# Tuning an antibody Fv against an ArsR-family regulator

The target is a bacterial DNA-binding transcriptional regulator of the ArsR family: MVNNEHTNELDQIFHALADPTRRKMIRMMADKERTVSELAEPFDMSLAAISKHIKVLEQAHLLNRKVQGRTHICHLDGQALSKATSWLRVYEQFWNKRFDLLETELIKAKKEEH

The starting antibody Fv is: VH: QVQLQESGPGLVKPSETLSLTCTVSGFSVSDYDWHWVRQAPGKGLEWLGVILDDGNLYYNTPFTSRLTISVDTSKNQFSLKLSSVTAADTAVYYCARDGARGFDHWGQGTLVTVSS VL: EIVLTQSPDFQSVTPKEKVTITCRASQSVGNEFHWYQQKPDQSPKLLIKHASTLHSGIPSRFSGSGSGTDFTLTINSLEAEDAATYYCQQQMSDPLTFGQGTKLEIK

This is the structural model for those sequences.
């Protein structure tokens, strides 16, 4: 119901991110858009394998492309990354609270010594 | 390990159809884009066309009406047919593999002479 | 159609010298640009991909630079085996095109 489609999107996003090839492709698009040719350049794999990775990124809405003739120009979609970041931030508060509690305990221990 | 080899008749009569086959070993034709390039004697390289890994075809403009590129996945081959040939079509014909990272593998080339 | 114009058409060079070959595109090709070497009676061989990336197995004396419209192939310390014709190629826009070639000969 509410969030069923959102949960599917999140699953697709994390599936796409769970691969080092795709994470490198994301890094390559971080500063500017890249052609499929440019994204393929650093990898020693078939063109079909490259295309499959790009399709996974596209299906997860992490990558959009525009077509000029038969050249595909890929760019990063910030909305999908923001969804993943937002999910992770729920747990950032958890870890920040633990670090604050540890800091408090260390300050206490220091004062008790003195 | 990746090998490309062109085959076909070396002599073709004017107005007939030039037919060549590129046999691929080491990888599937479905995994890459495949190009035909030719080189007239003493001249530079001329791109003829490409069949993409998804089956889409693109031809150089002067050849659009005469050129057919096809693939046979069961034989791991792709082919070129050029109809209505003239002496201007005399050239060495190359097949080439394209993984979007330049043409990294080429066949050894086959000379096709168009003469009566 | 994007025209690639190489310079020079021909160069006779002494071994160990630095050789520079240029290629100018009639419109921007970004870095969808490659260099090939062709020795007599042989197929072309990929040297440099995406303007500046050395293809696997190519000696480090070869290097490429440029982007957009102006590209350079450099051979640092020429060897006798480098006598060949060199072609630039763009892959940005159909039809794919090659430069007219630069023939290097050894003095």
């Amino acid at each position: 119901m509410v969030n069923n489609e959102h949960t599917n999107e999140l699953d697709q996003i994390f599936h796409a991110l769970a691969d080092p090839t795709r994470r490198k492709m994301i890094r390559m698009m971080a500063d500017k858009e890249r052609t499929v040719s440019e994204l393929a350049e650093p990898f020693d794999m078939s063109l079909a394998a490259i295309s499959k990775h790009i399709k996974v990124l596209e299906q997860a809405h992490l990558l959009n492309r525009k077509v000029q003739g038969r050249t595909h120009i890929c760019h990063l979609d910030g909305q999908a990354l923001s969804k993943a970041t937002s999910w992770l931030r729920v747990y950032e508060q958890f870890w920040n609270k633990r670090f604050d509690l540890l800091e408090t305990e260390l300050i206490k221990a220091k004062k008790e010594e003195h | 390990q990746v090998q490309l080899q062109e085959s076909g008749p070396g002599l073709v009569k004017p107005s007939e159809t030039l037919s060549l086959t590129c046999t691929v070993s080491g990888f599937s034709v479905s995994d890459y884009d495949w190009h035909w390039v030719r080189q007239a004697p003493g001249k530079g390289l001329e791109w003829l066309g490409v069949i993409l890994d998804d089956g889409n075809l693109y031809y150089n403009t002067p050849f659009t009406s005469r050129l057919t590129i096809s693939v046979d996945t069961s034989k791991n081959q792709f082919s070129l047919k050029l109809s209505s040939v003239t002496a201007a079509d005399t050239a060495v014909y190359y097949c080439a593999r394209d993984g979007a990272r330049g043409f990294d593998h080429w066949g050894q080339g086959t000379l096709v002479t168009v003469s009566s | 159609e994007i025209v690639l114009t190489q310079s020079p058409d021909f160069q006779s060079v002494t071994p160990k010298e630095k050789v520079t070959i240029t290629c100018r595109a009639s419109q921007s090709v970004g870095n969808e640009f490659h260099w090939y070497q062709q020795k007599p009676d042989q197929s072309p061989k990929l040297l440099i991909k995406h303007a500046s990336t050395l293809h696997s197995g190519i000696p480090s004396r070869f290097s490429g630079s440029g982007s957009g419209t102006d590209f350079t192939l450099t051979i640092n310390s020429l060897e006798a085996e480098d006598a060949a014709t060199y072609y630039c190629q763009q892959q940005m826009s159909d039809p794919l095109t090659f430069g007219q070639g630069t023939k290097l000969e050894i003095k």

Numbering runs sequentially along each chain, without an antibody scheme. Antibody residues are marked heavy-chain or light-chain, and all others belong to the target.

The site includes an acidic stretch holding E33, T35 and the helical S37, E38, A40 and E41. A loop through F43 to S46 leads into another helix, which presents L47, A48 and S51. Loop residue R70 and strand residue T71 add a basic, polar patch.

All structures and outcomes here are computed predictions, not laboratory measurements. Each round edits the template, meaning the best design so far, and is judged against it.

## Round 1: heavy-chain V50L and light-chain L96Y

Heavy-chain V50 in CDR-H2 and light-chain L96 in CDR-L3 both graze R70. With both enlarged, the Fv is predicted to bind far more weakly, and the template stays. No reliable pose emerges, so crowding near R70 is only a guess.

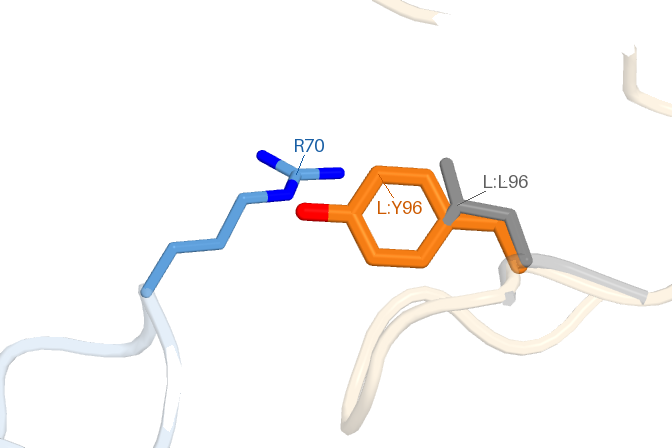
Light-chain L96Y near R70, overlaid on the template's pose, with the old side chain gray, the new one orange and target residues blue. Here and below, any dashes link polar atoms that lie close in one sampled model; a bond that most other predictions lack is treated as absent in the text.

## Round 2: heavy-chain R101W and light-chain M92N

Heavy-chain R101 in CDR-H3 lies against A40 and E41 and hydrogen-bonds to the backbone of F43 and M45. Light-chain M92 in CDR-L3 bonds to T71 through its own backbone. The modelled interface deteriorates sharply, and the pair is dropped. The variant cannot be placed confidently. Losing arginine's hydrogen bonds is a plausible cause, though either edit could contribute.

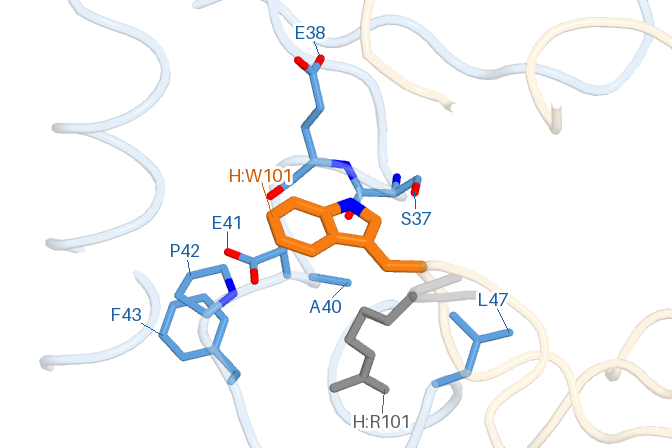
Heavy-chain R101W overlaid on the template's pose near A40, E41 and F43.

## Round 3: heavy-chain Y32P and Y58H

Heavy-chain Y32 in CDR-H1 rests on S46, and heavy-chain Y58 in CDR-H2 on R70. Replacing both is expected to hurt badly, so the tyrosines remain. The binding geometry is uncertain. Proline may distort CDR-H1, and histidine offers R70 a smaller ring.

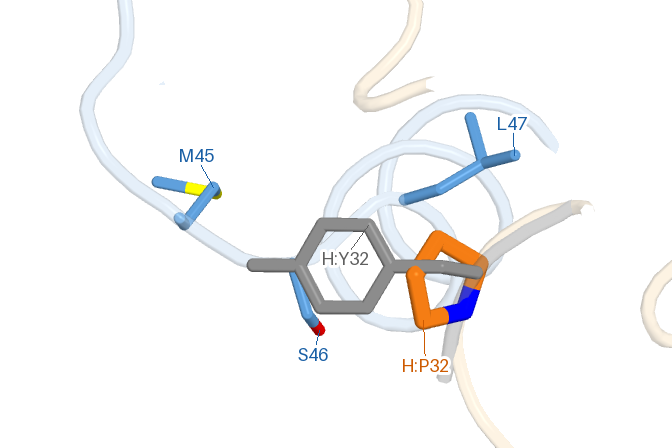
Heavy-chain Y32P overlaid on the template's pose beside M45, S46 and L47.

## Round 4: heavy-chain D31Y and D53S

In CDR-H1, heavy-chain D31 touches S46 and A48 and forms backbone-to-backbone hydrogen bonds with L47 and A48. Heavy-chain D53 in CDR-H2 only brushes L47, A48 and S51. This variant is inferior by the score and is set aside. Without a dependable pose, contacts cannot explain why.

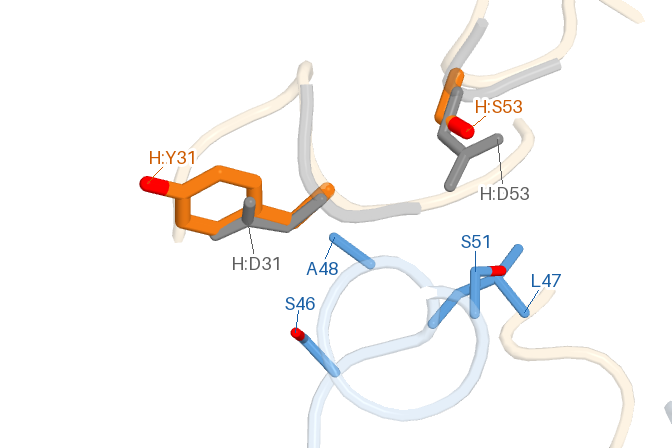
Heavy-chain D31Y and D53S with S46, L47, A48 and S51.

## Round 5: heavy-chain D53H

Heavy-chain D53, at the fringe of L47, A48 and S51, now changes alone. The Fv is predicted to bind more tightly and becomes the template.

Histidine settles against those residues and hydrogen-bonds to S51. Its ring probably covers this uncharged helix surface better than a short carboxylate does. Elsewhere, light-chain M92 gains packing against T71, while heavy-chain D31 loses packing against A48. Hydrogen bonds from light-chain H50 to the S37 backbone and from light-chain T53 to E41 also disappear.

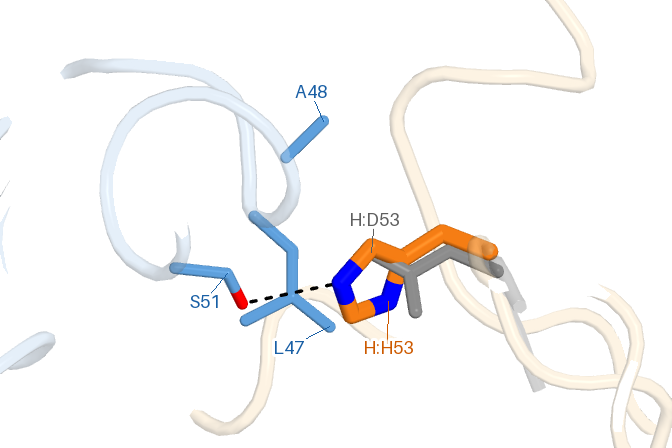
Heavy-chain D53H with L47, A48 and S51.

## Round 6: light-chain E32R and T53N

Light-chain E32 in CDR-L1 hydrogen-bonds to T35 and S37, close to the like-charged E38. Light-chain T53 in CDR-L2 skims E41. Together the edits are predicted to destabilize the complex, and neither is kept.

Asparagine bonds to E41, but arginine merely leans on S37, and light-chain M92 loses its T71 packing. The glutamate's hydrogen bonds may be worth more than relief from charge repulsion.

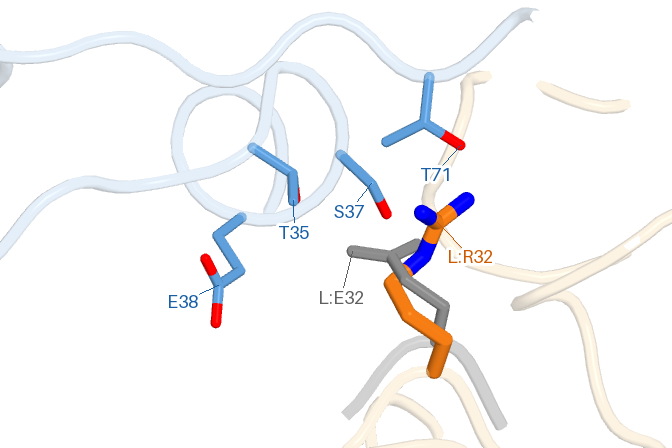
Light-chain E32R with T35, S37, E38 and T71.

## Round 7: heavy-chain R101F

In this template, heavy-chain R101 bonds to the backbone of A40, F43 and M45 while contacting A40 and E41. Predicted binding is far weaker with phenylalanine, so arginine stays. No trustworthy pose results, but the chemistry suggests a reason: a phenyl ring cannot donate hydrogen bonds to backbone carbonyls.

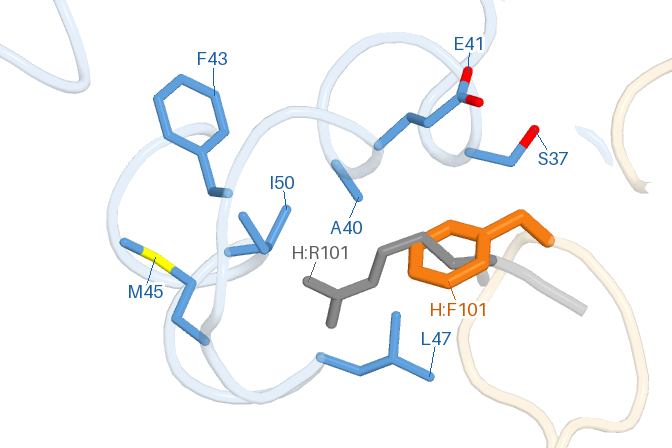
Heavy-chain R101F with A40, E41, F43 and M45.

## Round 8: light-chain N31R

Light-chain N31 in CDR-L1 makes only glancing contact with E38. Arginine leaves predicted binding about the same and is not adopted. It forms a salt bridge with E38, and the light-chain hydrogen bonds lost in round 5 return. The cost of desolvating and ordering a long, charged side chain may cancel these gains.

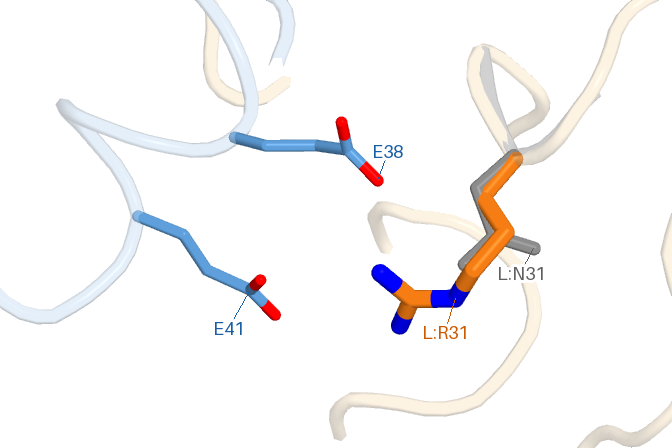
Light-chain N31R with E38 and E41.

## Round 9: heavy-chain Y58Q

The ring of heavy-chain Y58 lies against R70. By the score, glutamine is roughly its equal, and the template stands. Glutamine hydrogen-bonds to R70, and light-chain L96 closes in on the same residue, apparently compensating for the missing ring.

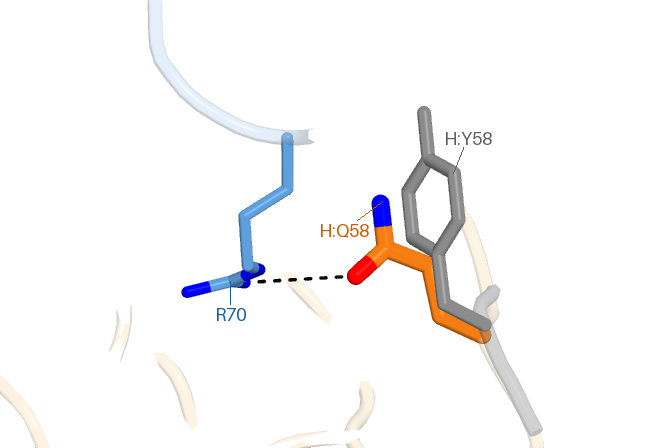
Heavy-chain Y58Q with R70.

## Round 10: heavy-chain R101Y and light-chain H50L

Heavy-chain R101 holds the backbone of A40, F43 and M45. Light-chain H50 in CDR-L2 bonds to S37 and touches E41. Expected affinity hardly moves, and the pair is not carried forward.

Both positions lose their hydrogen bonds, with tyrosine resting on A40 and E41 and leucine on S37, E38 and E41. Heavy-chain A100 reaches L47 and light-chain M92 reaches Q68 and the R70 backbone, while heavy-chain Y58 leaves R70. This rearrangement may offset the lost bonds.

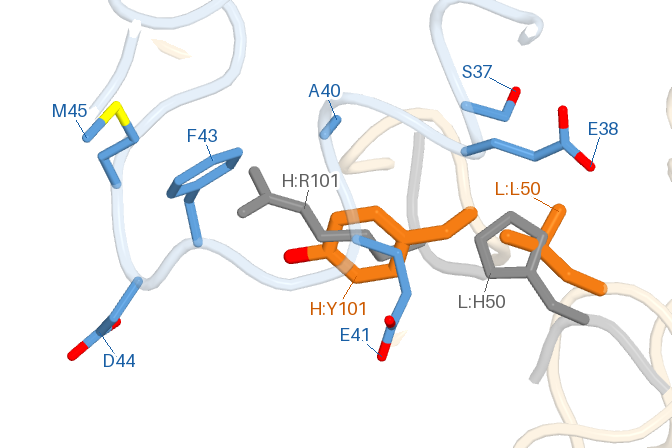
Heavy-chain R101Y and light-chain H50L with S37, E38, A40, E41, F43 and M45.

## Round 11: heavy-chain Y58N and R101S

These edits shorten heavy-chain Y58, a partner of R70, and heavy-chain R101, which reaches the backbone of A40, F43 and M45. The modelled interface deteriorates, and both are discarded. Asparagine has no lasting contact, and serine scarcely reaches S37 and E41. A new salt bridge between heavy-chain D98 and R70 seems insufficient compensation.

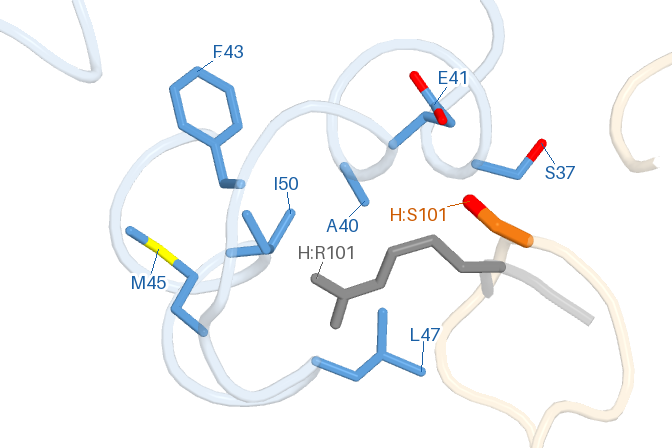
Heavy-chain R101S with S37, A40, E41, F43 and M45.

## Round 12: heavy-chain G99V

Heavy-chain G99 in CDR-H3 sits just within reach of A40 and L47. Valine is expected to hurt, so glycine remains. The new side chain only grazes L47, while heavy-chain R101 loses its A40 packing and its bond to M45. A branched residue probably shifts the loop that positions the arginine.

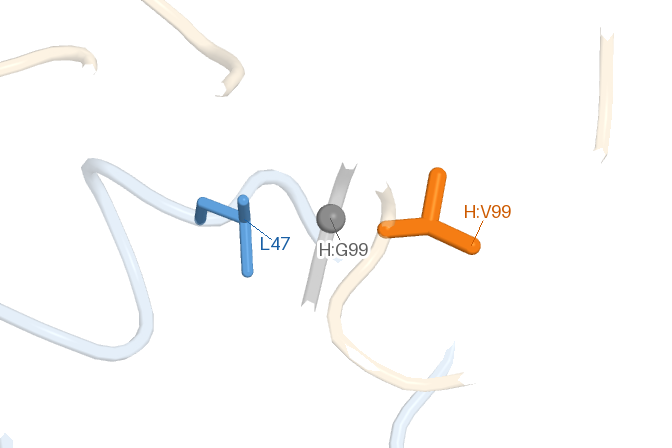
Heavy-chain G99V with L47.

## Round 13: light-chain G30R

Light-chain G30 in CDR-L1 has no consistent contact with the target. Arginine here is predicted to stabilize the complex and joins the template.

It forms salt bridges with E33 and E38 and a hydrogen bond to the E33 backbone. The likely benefit is that an idle position now complements the acidic stretch without displacing other contacts. Placement seems to matter, since arginine next door made little difference in round 8.

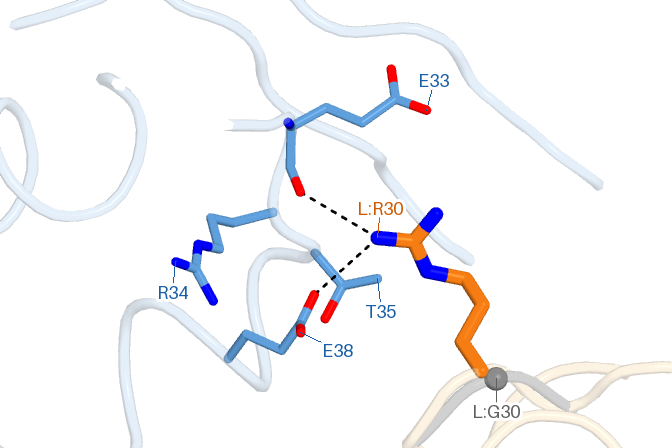
Light-chain G30R with E33, R34, T35 and E38.

## Round 14: heavy-chain R101Y

Heavy-chain R101, still bonded to the backbone of A40, F43 and M45, becomes tyrosine with no accompanying edit. The result is inferior by the score and is not retained. Tyrosine keeps only the packing against E41. Light-chain H50L may have compensated in round 10, although the template has also changed since then.

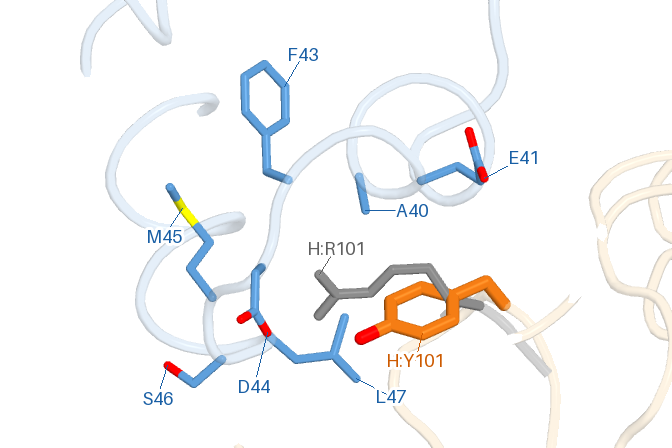
Heavy-chain R101Y with A40, E41, F43 and M45.

## Round 15: heavy-chain G99I and light-chain E32R

Heavy-chain G99 lightly touches A40 and L47, and light-chain E32 bonds to T35 and S37. The variant is predicted to bind more weakly, leaving the template in place.

The new arginine bonds to S37 and T71, and light-chain H50 gains contacts with E38 and E41. Isoleucine, however, hardly meets L47, and heavy-chain R101 loses its bonds to F43 and M45. The echo of round 12 suggests a disturbed CDR-H3, though the edits are not separated here.

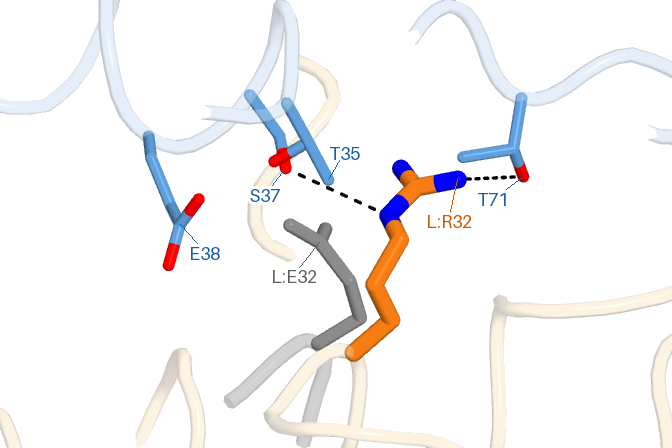
Light-chain E32R with T35, S37, E38 and T71.

## Round 16: heavy-chain L52E and Y58W

Both CDR-H2 positions face R70, which heavy-chain L52 brushes and heavy-chain Y58 lies against. The modelled interface improves, and both edits enter the template.

Glutamate forms a salt bridge with R70, tryptophan maintains the aromatic contact, and heavy-chain V50 now packs there too. An opposite charge and a broad ring plausibly suit arginine's flat, cationic head, but neither edit can be credited alone.

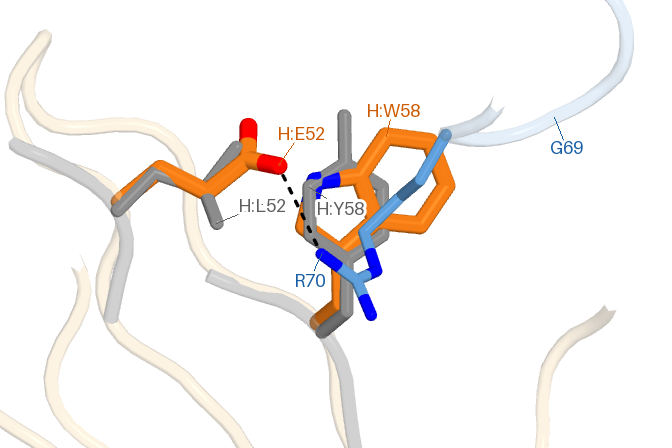
Heavy-chain L52E and Y58W with G69 and R70.

## Round 17: light-chain M92H

Light-chain M92 both contacts T71 and bonds to it through the backbone. Histidine is expected to make little difference, so methionine stays. The backbone bond survives, but the packing goes. Light-chain R30 and heavy-chain E52 gain contacts while light-chain E32 loses its S37 bond, changes that appear to balance.

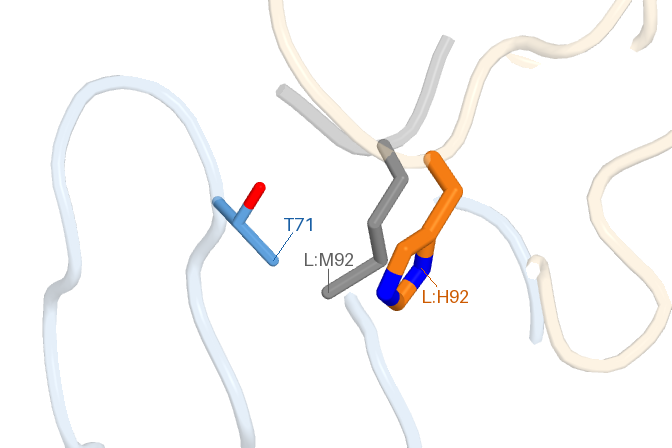
Light-chain M92H with T71.

## Round 18: heavy-chain D98K

Heavy-chain D98 in CDR-H3 has only marginal contact with L47. Reversing its charge is predicted to destabilize the complex severely, and the edit is rejected.

Lysine is just as peripheral, but its neighbors shift. Heavy-chain A100 loses its backbone bond to S37, and heavy-chain R101 lets go of A40. New bonds from that arginine to the E41 backbone and from light-chain Q91 to S37 evidently fall short. The aspartate may support the loop's shape.

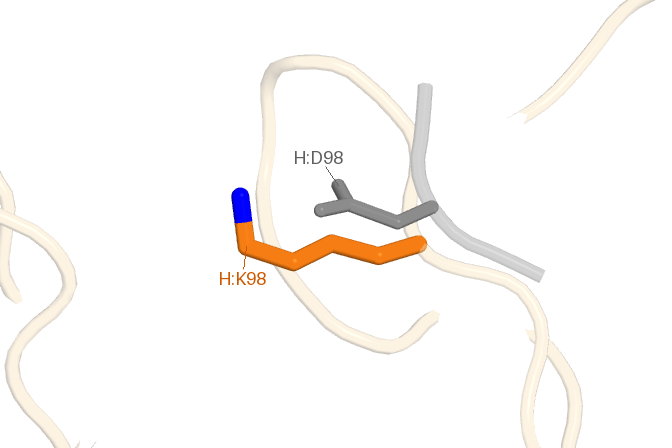
Heavy-chain D98K, with no target residue close enough to draw.

## The final design

The best design overall is the template from round 16: VH: QVQLQESGPGLVKPSETLSLTCTVSGFSVSDYDWHWVRQAPGKGLEWLGVIEHDGNLWYNTPFTSRLTISVDTSKNQFSLKLSSVTAADTAVYYCARDGARGFDHWGQGTLVTVSS VL: EIVLTQSPDFQSVTPKEKVTITCRASQSVRNEFHWYQQKPDQSPKLLIKHASTLHSGIPSRFSGSGSGTDFTLTINSLEAEDAATYYCQQQMSDPLTFGQGTKLEIK

It carries heavy-chain L52E, D53H and Y58W, plus light-chain G30R. It is predicted to bind far more tightly than the start, with moderate confidence in the modelled interface.

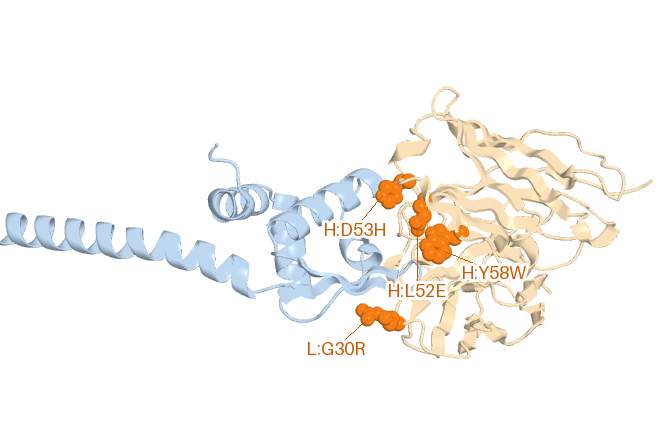
The final complex, with the target pale blue, the Fv pale orange and side chains that differ from the start as orange spheres.

## What this target wants

The predictions favor arginine at heavy-chain 101, bonding to the backbone of A40, F43 and M45. They prefer histidine at heavy-chain 53 against L47, A48 and S51, alongside the backbone bonds of heavy-chain D31. Around R70 they favor acidic and aromatic partners: heavy-chain E52 with W58, joined by light-chain D94.

The acidic stretch suits arginine at light-chain 30, whose salt bridge to E38 persists in the final model while its E33 contacts do not. Light-chain E32 and H50 and the backbone of heavy-chain A100 supply hydrogen bonds around S37. Extra positive charge is no general remedy, as arginine is neutral by the score at light-chain 31 and appears only in inferior pairs at light-chain 32.

Above all, the predictions discourage disturbing CDR-H3 with a lone aromatic swap at heavy-chain 101, branched residues at heavy-chain 99 or lysine at heavy-chain 98. Residues that hardly touch the target may still position the ones that do.